The target was the flagellar protein FliT from Pseudomonadota, or possibly one domain of it: MEQWTQDEAIAFECARECITDLMGIQSGLLCEEENKPNPDQASIDKYKAELSRLVRERTALTVTNQTEIARVRSEYGAMVRAWRASHKAMVQ

The starting binder was a nanobody, numbered sequentially along its chain: QLQLVESGGGLVQAGGSLRLSCTASGSLLLMGWFRQGPGKEREFVAVINLLNGSTYYVDSVKGRFTISRDNAKNTLYLQMNSLKSEDTAVYYCAAIRRSQVSKMYWGKGTRVTVSS

The predicted pose of the binder on its target:
Amino acid sequence: MEQWTQDEAIAFECARECITDLMGIQSGLLCEEENKPNPDQASIDKYKAELSRLVRERTALTVTNQTEIARVRSEYGAMVRAWRASHKAMVQ
Amino acid sequence: QLQLVESGGGLVQAGGSLRLSCTASGSLLLMGWFRQGPGKEREFVAVINLLNGSTYYVDSVKGRFTISRDNAKNTLYLQMNSLKSEDTAVYYCAAIRRSQVSKMYWGKGTRVTVSS
Repeated sequence: MEQWTQDEAIAFECARECITDLMGIQSGLLCEEENKPNPDQASIDKYKAELSRLVRERTALTVTNQTEIARVRSEYGAMVRAWRASHKAMVQ
Repeated sequence: QLQLVESGGGLVQAGGSLRLSCTASGSLLLMGWFRQGPGKEREFVAVINLLNGSTYYVDSVKGRFTISRDNAKNTLYLQMNSLKSEDTAVYYCAAIRRSQVSKMYWGKGTRVTVSS
């Protein structure tokens, strides 16, 4: 049985966490829109579609596909870092 | 689907100022600026959260650069003061739509050259 390196396992989990963080952001937007007095159904449909796509992407990710892991970390990581940085001023 | 058009780049002497503009429409979550200097990788400069107005800057531009958004004009600005030669780069506008948080859109870039 092939043994994955610690770096490969960390990279895989980081990629999954990036996708999970994006799912959290999109879910928050969905929840906000659904709670409006006059929600925009077209926006709700788009938010749900992106959430479903992210769920499938996270499920499809495997530790064996290090090229895809690197792409997800690079692209989604940049988005997550920008989001987290822009929320730094907000108090929990 | 989303087009970003930058403007305002040019040649300026060290210590001078420039204001970059980027037009983008739609329901946006984040907008920001990145830059790529000669022979360097593209690097983050500043971001503004369009839901709450919060901003964040890379340390090297803090206090000199200000990011802002004019919602009425659908325009993002980067005010660059006290420019240094190391600020020479192609500056890229970037945005993330609320409808698809996994996709970052990029402009074509505007060149800023700071001469000593």

All structures and changes in binding were predicted by computer, not measured in the lab.

With proline in place of the binder's Ser54, leucine in place of Arg98 and isoleucine in place of Val101, predicted affinity fell sharply. Arg98 had formed a salt bridge with the target's Glu32, and Ser54 a hydrogen bond to the target's Ser86 backbone. Neither leucine nor proline could supply those, although the variant gave no reliable pose to check.

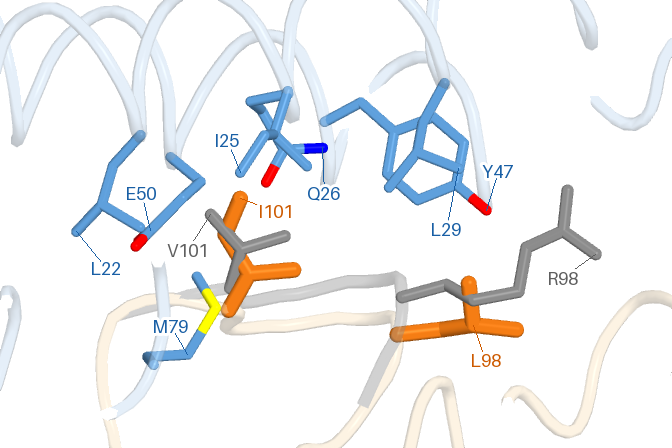
Isoleucine in place of Val101 and leucine in place of Arg98, with old side chains gray, new ones orange, and target residues including Leu22, Gln26 and Tyr47 blue. Here and below, any dashes link polar atoms that lie close in one sampled model; the text follows the consensus of the predictions, so the two can differ.

Judged against the running best, a variant with tyrosine in place of Leu30 and Ser99, and phenylalanine in place of Leu51, had a far looser predicted hold. Both binder leucines had rested against the target's Trp83, where aromatic rings may have been too bulky, but the new arrangement was uncertain.

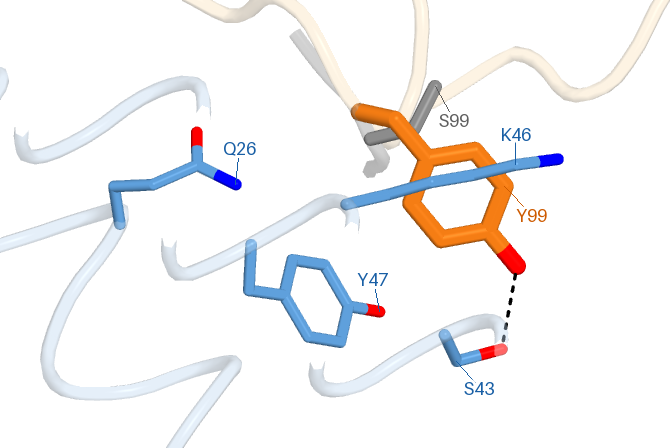
Tyrosine in place of Ser99, beside the target's Ser43, Lys46 and Tyr47.

The binder next received valine in place of Leu51 and aspartate in place of Lys103, and the computed outcome was a steep decline. Valine shortened a side chain that had met the target's Trp83, while aspartate reversed a charge near its Met79. Without a dependable pose, neither could be singled out.

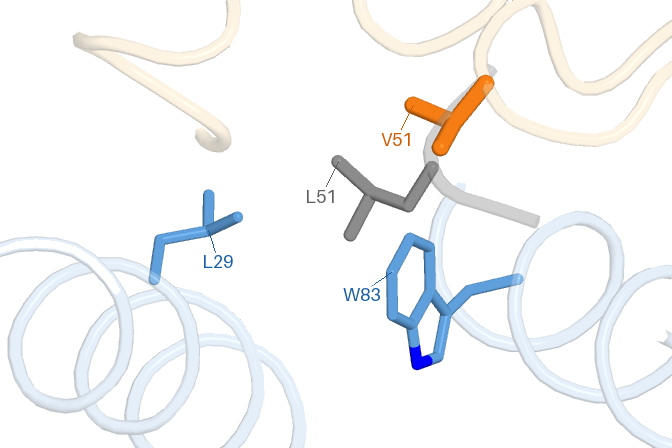
Valine in place of Leu51, with the target's Leu29 and Trp83.

Serine in place of Asn52, alanine in place of Ser54 and leucine in place of Val101 seemed to hurt modelled binding badly. Alanine lacked the hydroxyl that had bonded to the target's Ser86, and leucine may have fitted less well than valine against its Leu22 and Gln26. The new contacts remained unresolved.

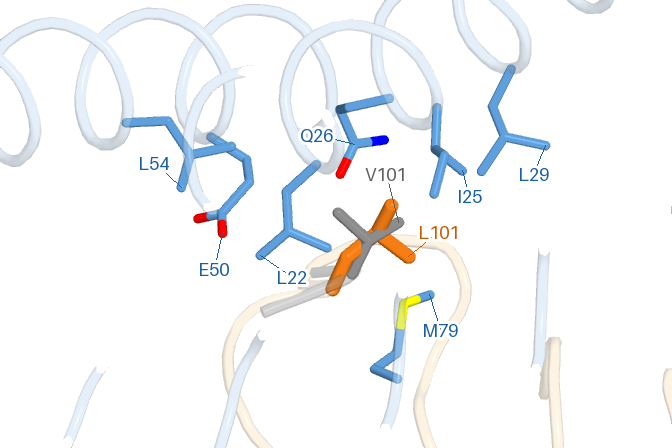
Leucine in place of Val101, among the target's Leu22, Ile25 and Gln26.

Given isoleucine in place of Leu30 and aspartate in place of Asn52, binding was expected to be greatly diminished. Yet isoleucine kept leucine's packing against the target's Ala82 and Trp83, and aspartate lay against its Met90, which asparagine had only grazed. The contacts did not explain the loss.

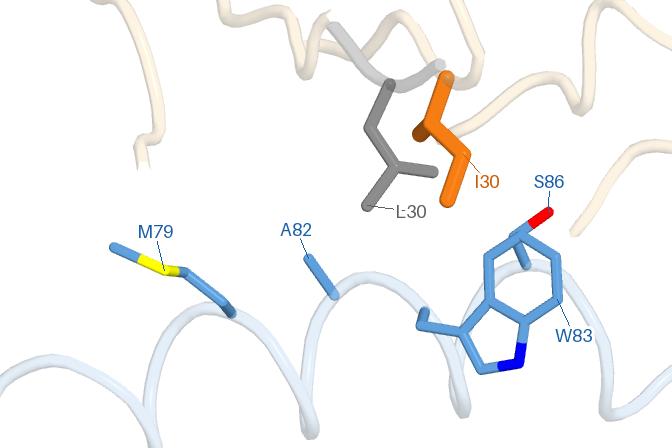
Isoleucine in place of Leu30, beside the target's Ala82 and Trp83.

Histidine in place of Tyr56, asparagine in place of Ser99 and tyrosine in place of Val101 were predicted to leave the nanobody much less able to bind. No trustworthy pose emerged. One possibility was that tyrosine's ring outgrew the space valine had occupied against the target's Leu22 and Gln26.

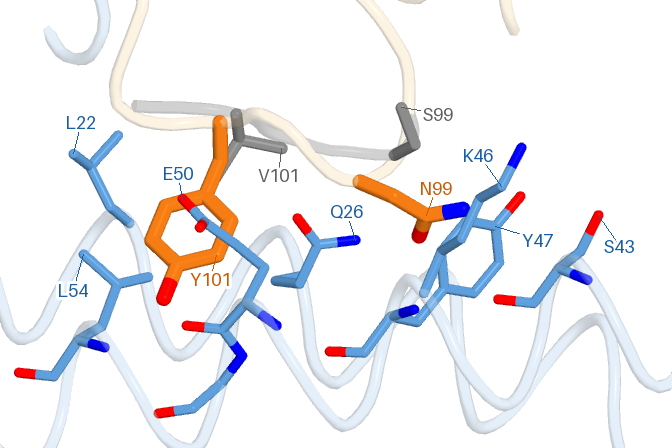
Tyrosine in place of Val101 and asparagine in place of Ser99, laid onto the earlier design's pose near the target's Leu22, Gln26 and Lys46.

With valine in place of Asn52, leucine in place of Ile96 and tryptophan in place of Arg98, computed affinity dropped steeply. Tryptophan removed the charge paired with the target's Glu32, and leucine reshaped a side chain that had touched its Met79. Either might have mattered, but the binder could not be placed with confidence.

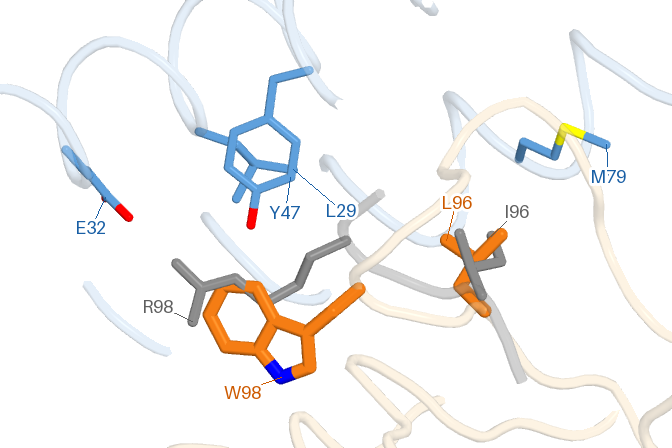
Tryptophan in place of Arg98 and leucine in place of Ile96, with the target's Glu32, Tyr47 and Met79.

Compared with the running best, a variant with leucine in place of Asn49 and isoleucine in place of Leu51 had a much weaker modelled grip. Its pose was doubtful, but leucine's hydrocarbon side chain could not have reproduced the hydrogen bond from Asn49 to the target's Ser86, a plausible part of the cost.

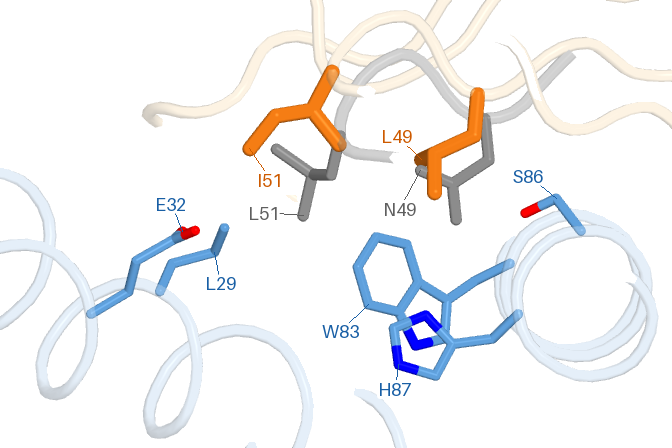
Leucine in place of Asn49 and isoleucine in place of Leu51, near the target's Trp83 and Ser86.

Another variant put aspartate in place of Asn52 and leucine in place of Val101, and the predicted result was a large decline, with no settled pose. Asn52 had only skimmed the target, whereas Val101 had nestled against the target's Leu22 and Gln26. Both replacements had appeared in earlier losing variants, so either could have been responsible.

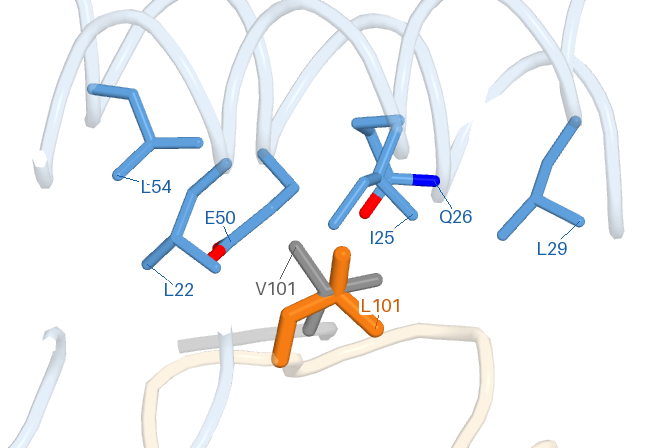
Leucine in place of Val101, with the target's Leu22, Gln26 and Leu54.

Glycine in place of both Asn52 and Gln100, with leucine in place of Arg97, appeared to damage predicted binding severely. Gln100 had leaned on the target's Glu50, while Arg97 had no consistent partner on the target. Glycine may have made the binding loops too flexible, though no credible pose was available to judge from.

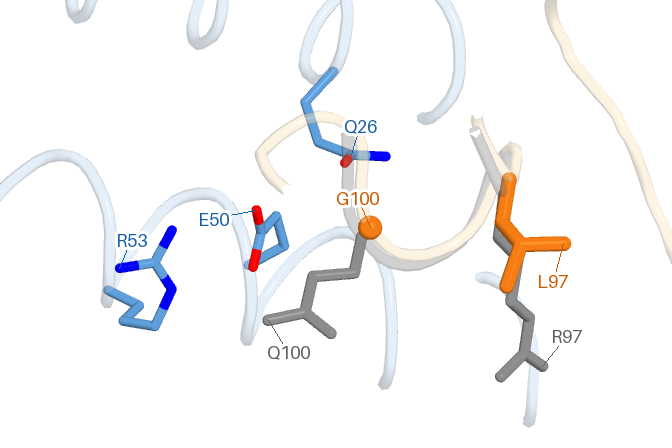
Glycine in place of Gln100 and leucine in place of Arg97, with the target's Gln26, Glu50 and Arg53.

Given glycine in place of Tyr56 and asparagine in place of Lys103, binding was expected to improve, and this variant became the running best. Glycine gave up tyrosine's packing against the target's Ala85, while position 103 still just brushed its Met79. Elsewhere, the binder's Phe34 reached the target's Ala78, Phe44 met the target's Ala82 and Ala85, and the binder's Leu51 left the target's Trp83. Removing the ring may have let the nanobody settle differently against that helix.

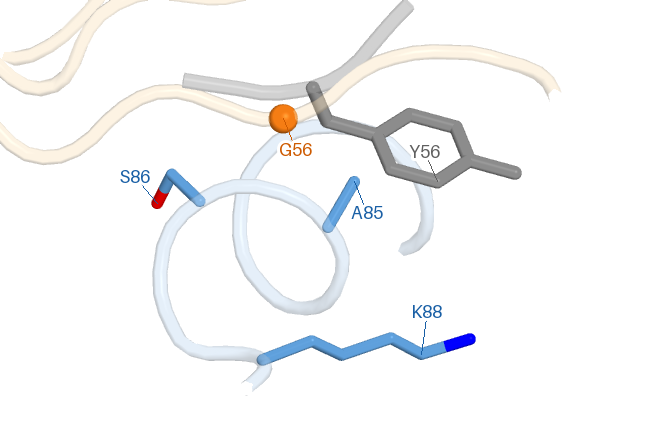
Glycine in place of Tyr56, beside the target's Ala85, Ser86 and Lys88.

Isoleucine in place of the binder's Leu29 and Asn49, with tyrosine in place of Ser99, was predicted to leave it far less able to bind. Ile29 kept leucine's contacts, and Ile49 packed against the target's Trp83 and Ser86. Tyr99 extended serine's contact with the target's Lys46 to its Tyr47 and Ser43, hydrogen-bonding to the latter. However, the binder's backbone lost hydrogen bonds from Arg98 and Val101 to the target's Gln26, and from Ser102 to the target's Glu50, which probably outweighed the gains.

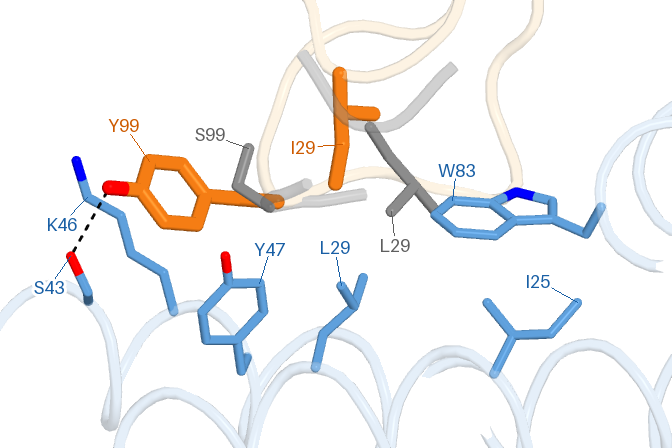
Tyrosine in place of Ser99 and isoleucine in place of the binder's Leu29, with the target's Leu29, Ser43, Tyr47 and Trp83.

With glutamine in place of Thr55, tyrosine in place of Ser99 and aspartate in place of Asn103, predicted affinity fell. Positions 55 and 103 stayed marginal. Tyr99 again bonded to the target's Ser43, and Arg98 gained a hydrogen bond to the target's Tyr47, but the backbone bonds to the target's Gln26 vanished again and Val101 left the target's Leu22. The repetition suggested that tyrosine pulled this loop out of position.

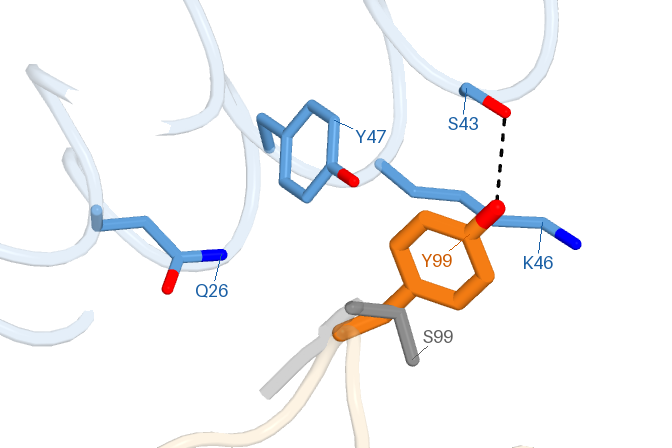
Tyrosine in place of Ser99, with the target's Gln26, Ser43, Lys46 and Tyr47.

Judged against the running best, a variant with glycine in place of Ser54, lysine in place of Arg98 and arginine in place of Gln100 had a firmer predicted hold, and it was carried forward. Arg100 added a salt bridge to the target's Glu50, which glutamine had simply rested against, and packed along its Arg53 despite their like charges. Lys98 kept the backbone bond to the target's Gln26 and the contact with its Tyr47, and also reached its Leu29. Gly54 remained peripheral, while Asn49 regained its hydrogen bond to the target's Ser86. The new charge pair was a likely contributor, though it was never tested alone.

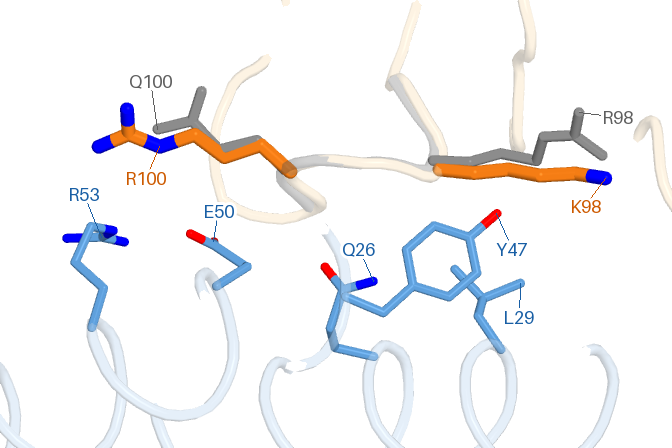
Lysine in place of Arg98 and arginine in place of Gln100, with the target's Leu29, Tyr47, Glu50 and Arg53.

The binder then took leucine in place of Asn49 and phenylalanine in place of both Lys98 and Met104, and the computed outcome was a severe decline. Leucine could not keep the bond to the target's Ser86, and rigid rings may have fitted poorly where flexible chains had met its Tyr47 and Met79. The pose was too uncertain to tell.

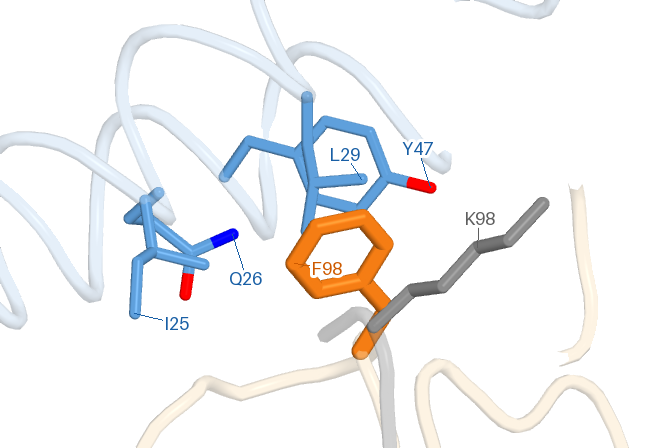
Phenylalanine in place of Lys98, laid onto the earlier design's pose near the target's Gln26, Leu29 and Tyr47.

Phenylalanine in place of Asn52, tyrosine in place of Gly56 and lysine in place of Asn103 seemed to help modelled binding, and all were kept. Where asparagine had made only glancing contact, Phe52 lay against the target's Trp83 and His87, whose rings suited an aromatic partner. The other replacements restored starting residues, with Tyr56 again covering the target's Ala85 and Lys103 staying marginal, so the gain could not be assigned to phenylalanine alone.

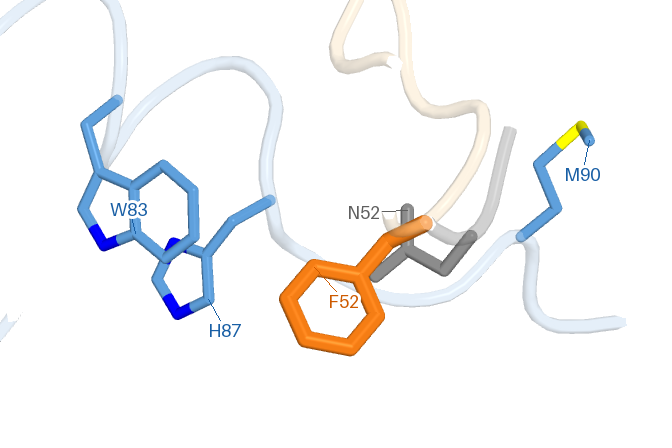
Phenylalanine in place of Asn52, beside the target's Trp83, His87 and Met90.

That variant was the best overall, differing from the start by Phe52, Gly54, Lys98 and Arg100, and was predicted to bind far better: QLQLVESGGGLVQAGGSLRLSCTASGSLLLMGWFRQGPGKEREFVAVINLLFGGTYYVDSVKGRFTISRDNAKNTLYLQMNSLKSEDTAVYYCAAIRKSRVSKMYWGKGTRVTVSS

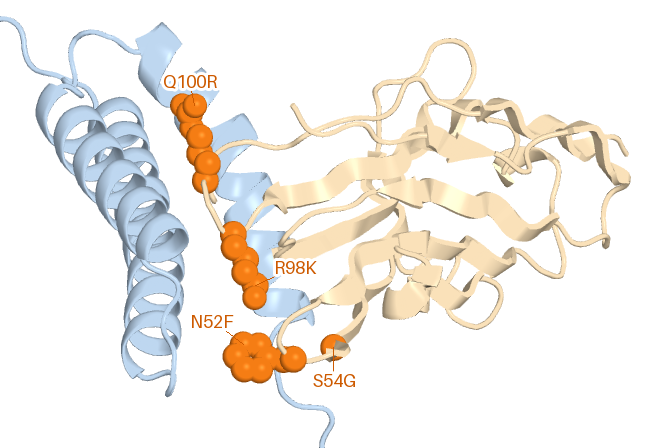
The whole final complex, with the target pale blue, the binder pale orange and side chains that differ from the start as orange spheres.

Overall, the predictions favored a binder loop whose backbone bonded to the target's Gln26 from positions 98 and 101, and to its Glu50 from 102. The preferred side chains there were a long, flexible lysine at 98, a small serine at 99, a positive arginine at 100 facing the target's Glu50, a compact valine at 101, and a serine at 102 bonding to the target's Glu50 and Arg53. Along the target's stretch from Met79 to His87, they favored hydrophobic binder residues at 29, 30, 96 and 104, aromatic rings at 52 and 56, and a hydrogen-bonding asparagine at 49.

They disfavored variants with larger residues at 101, tyrosine at 99, or hydrophobic residues at 49 or 98, although each of these always came with other replacements. Extra side-chain packing did not appear to repay the loss of the loop's backbone hydrogen bonds.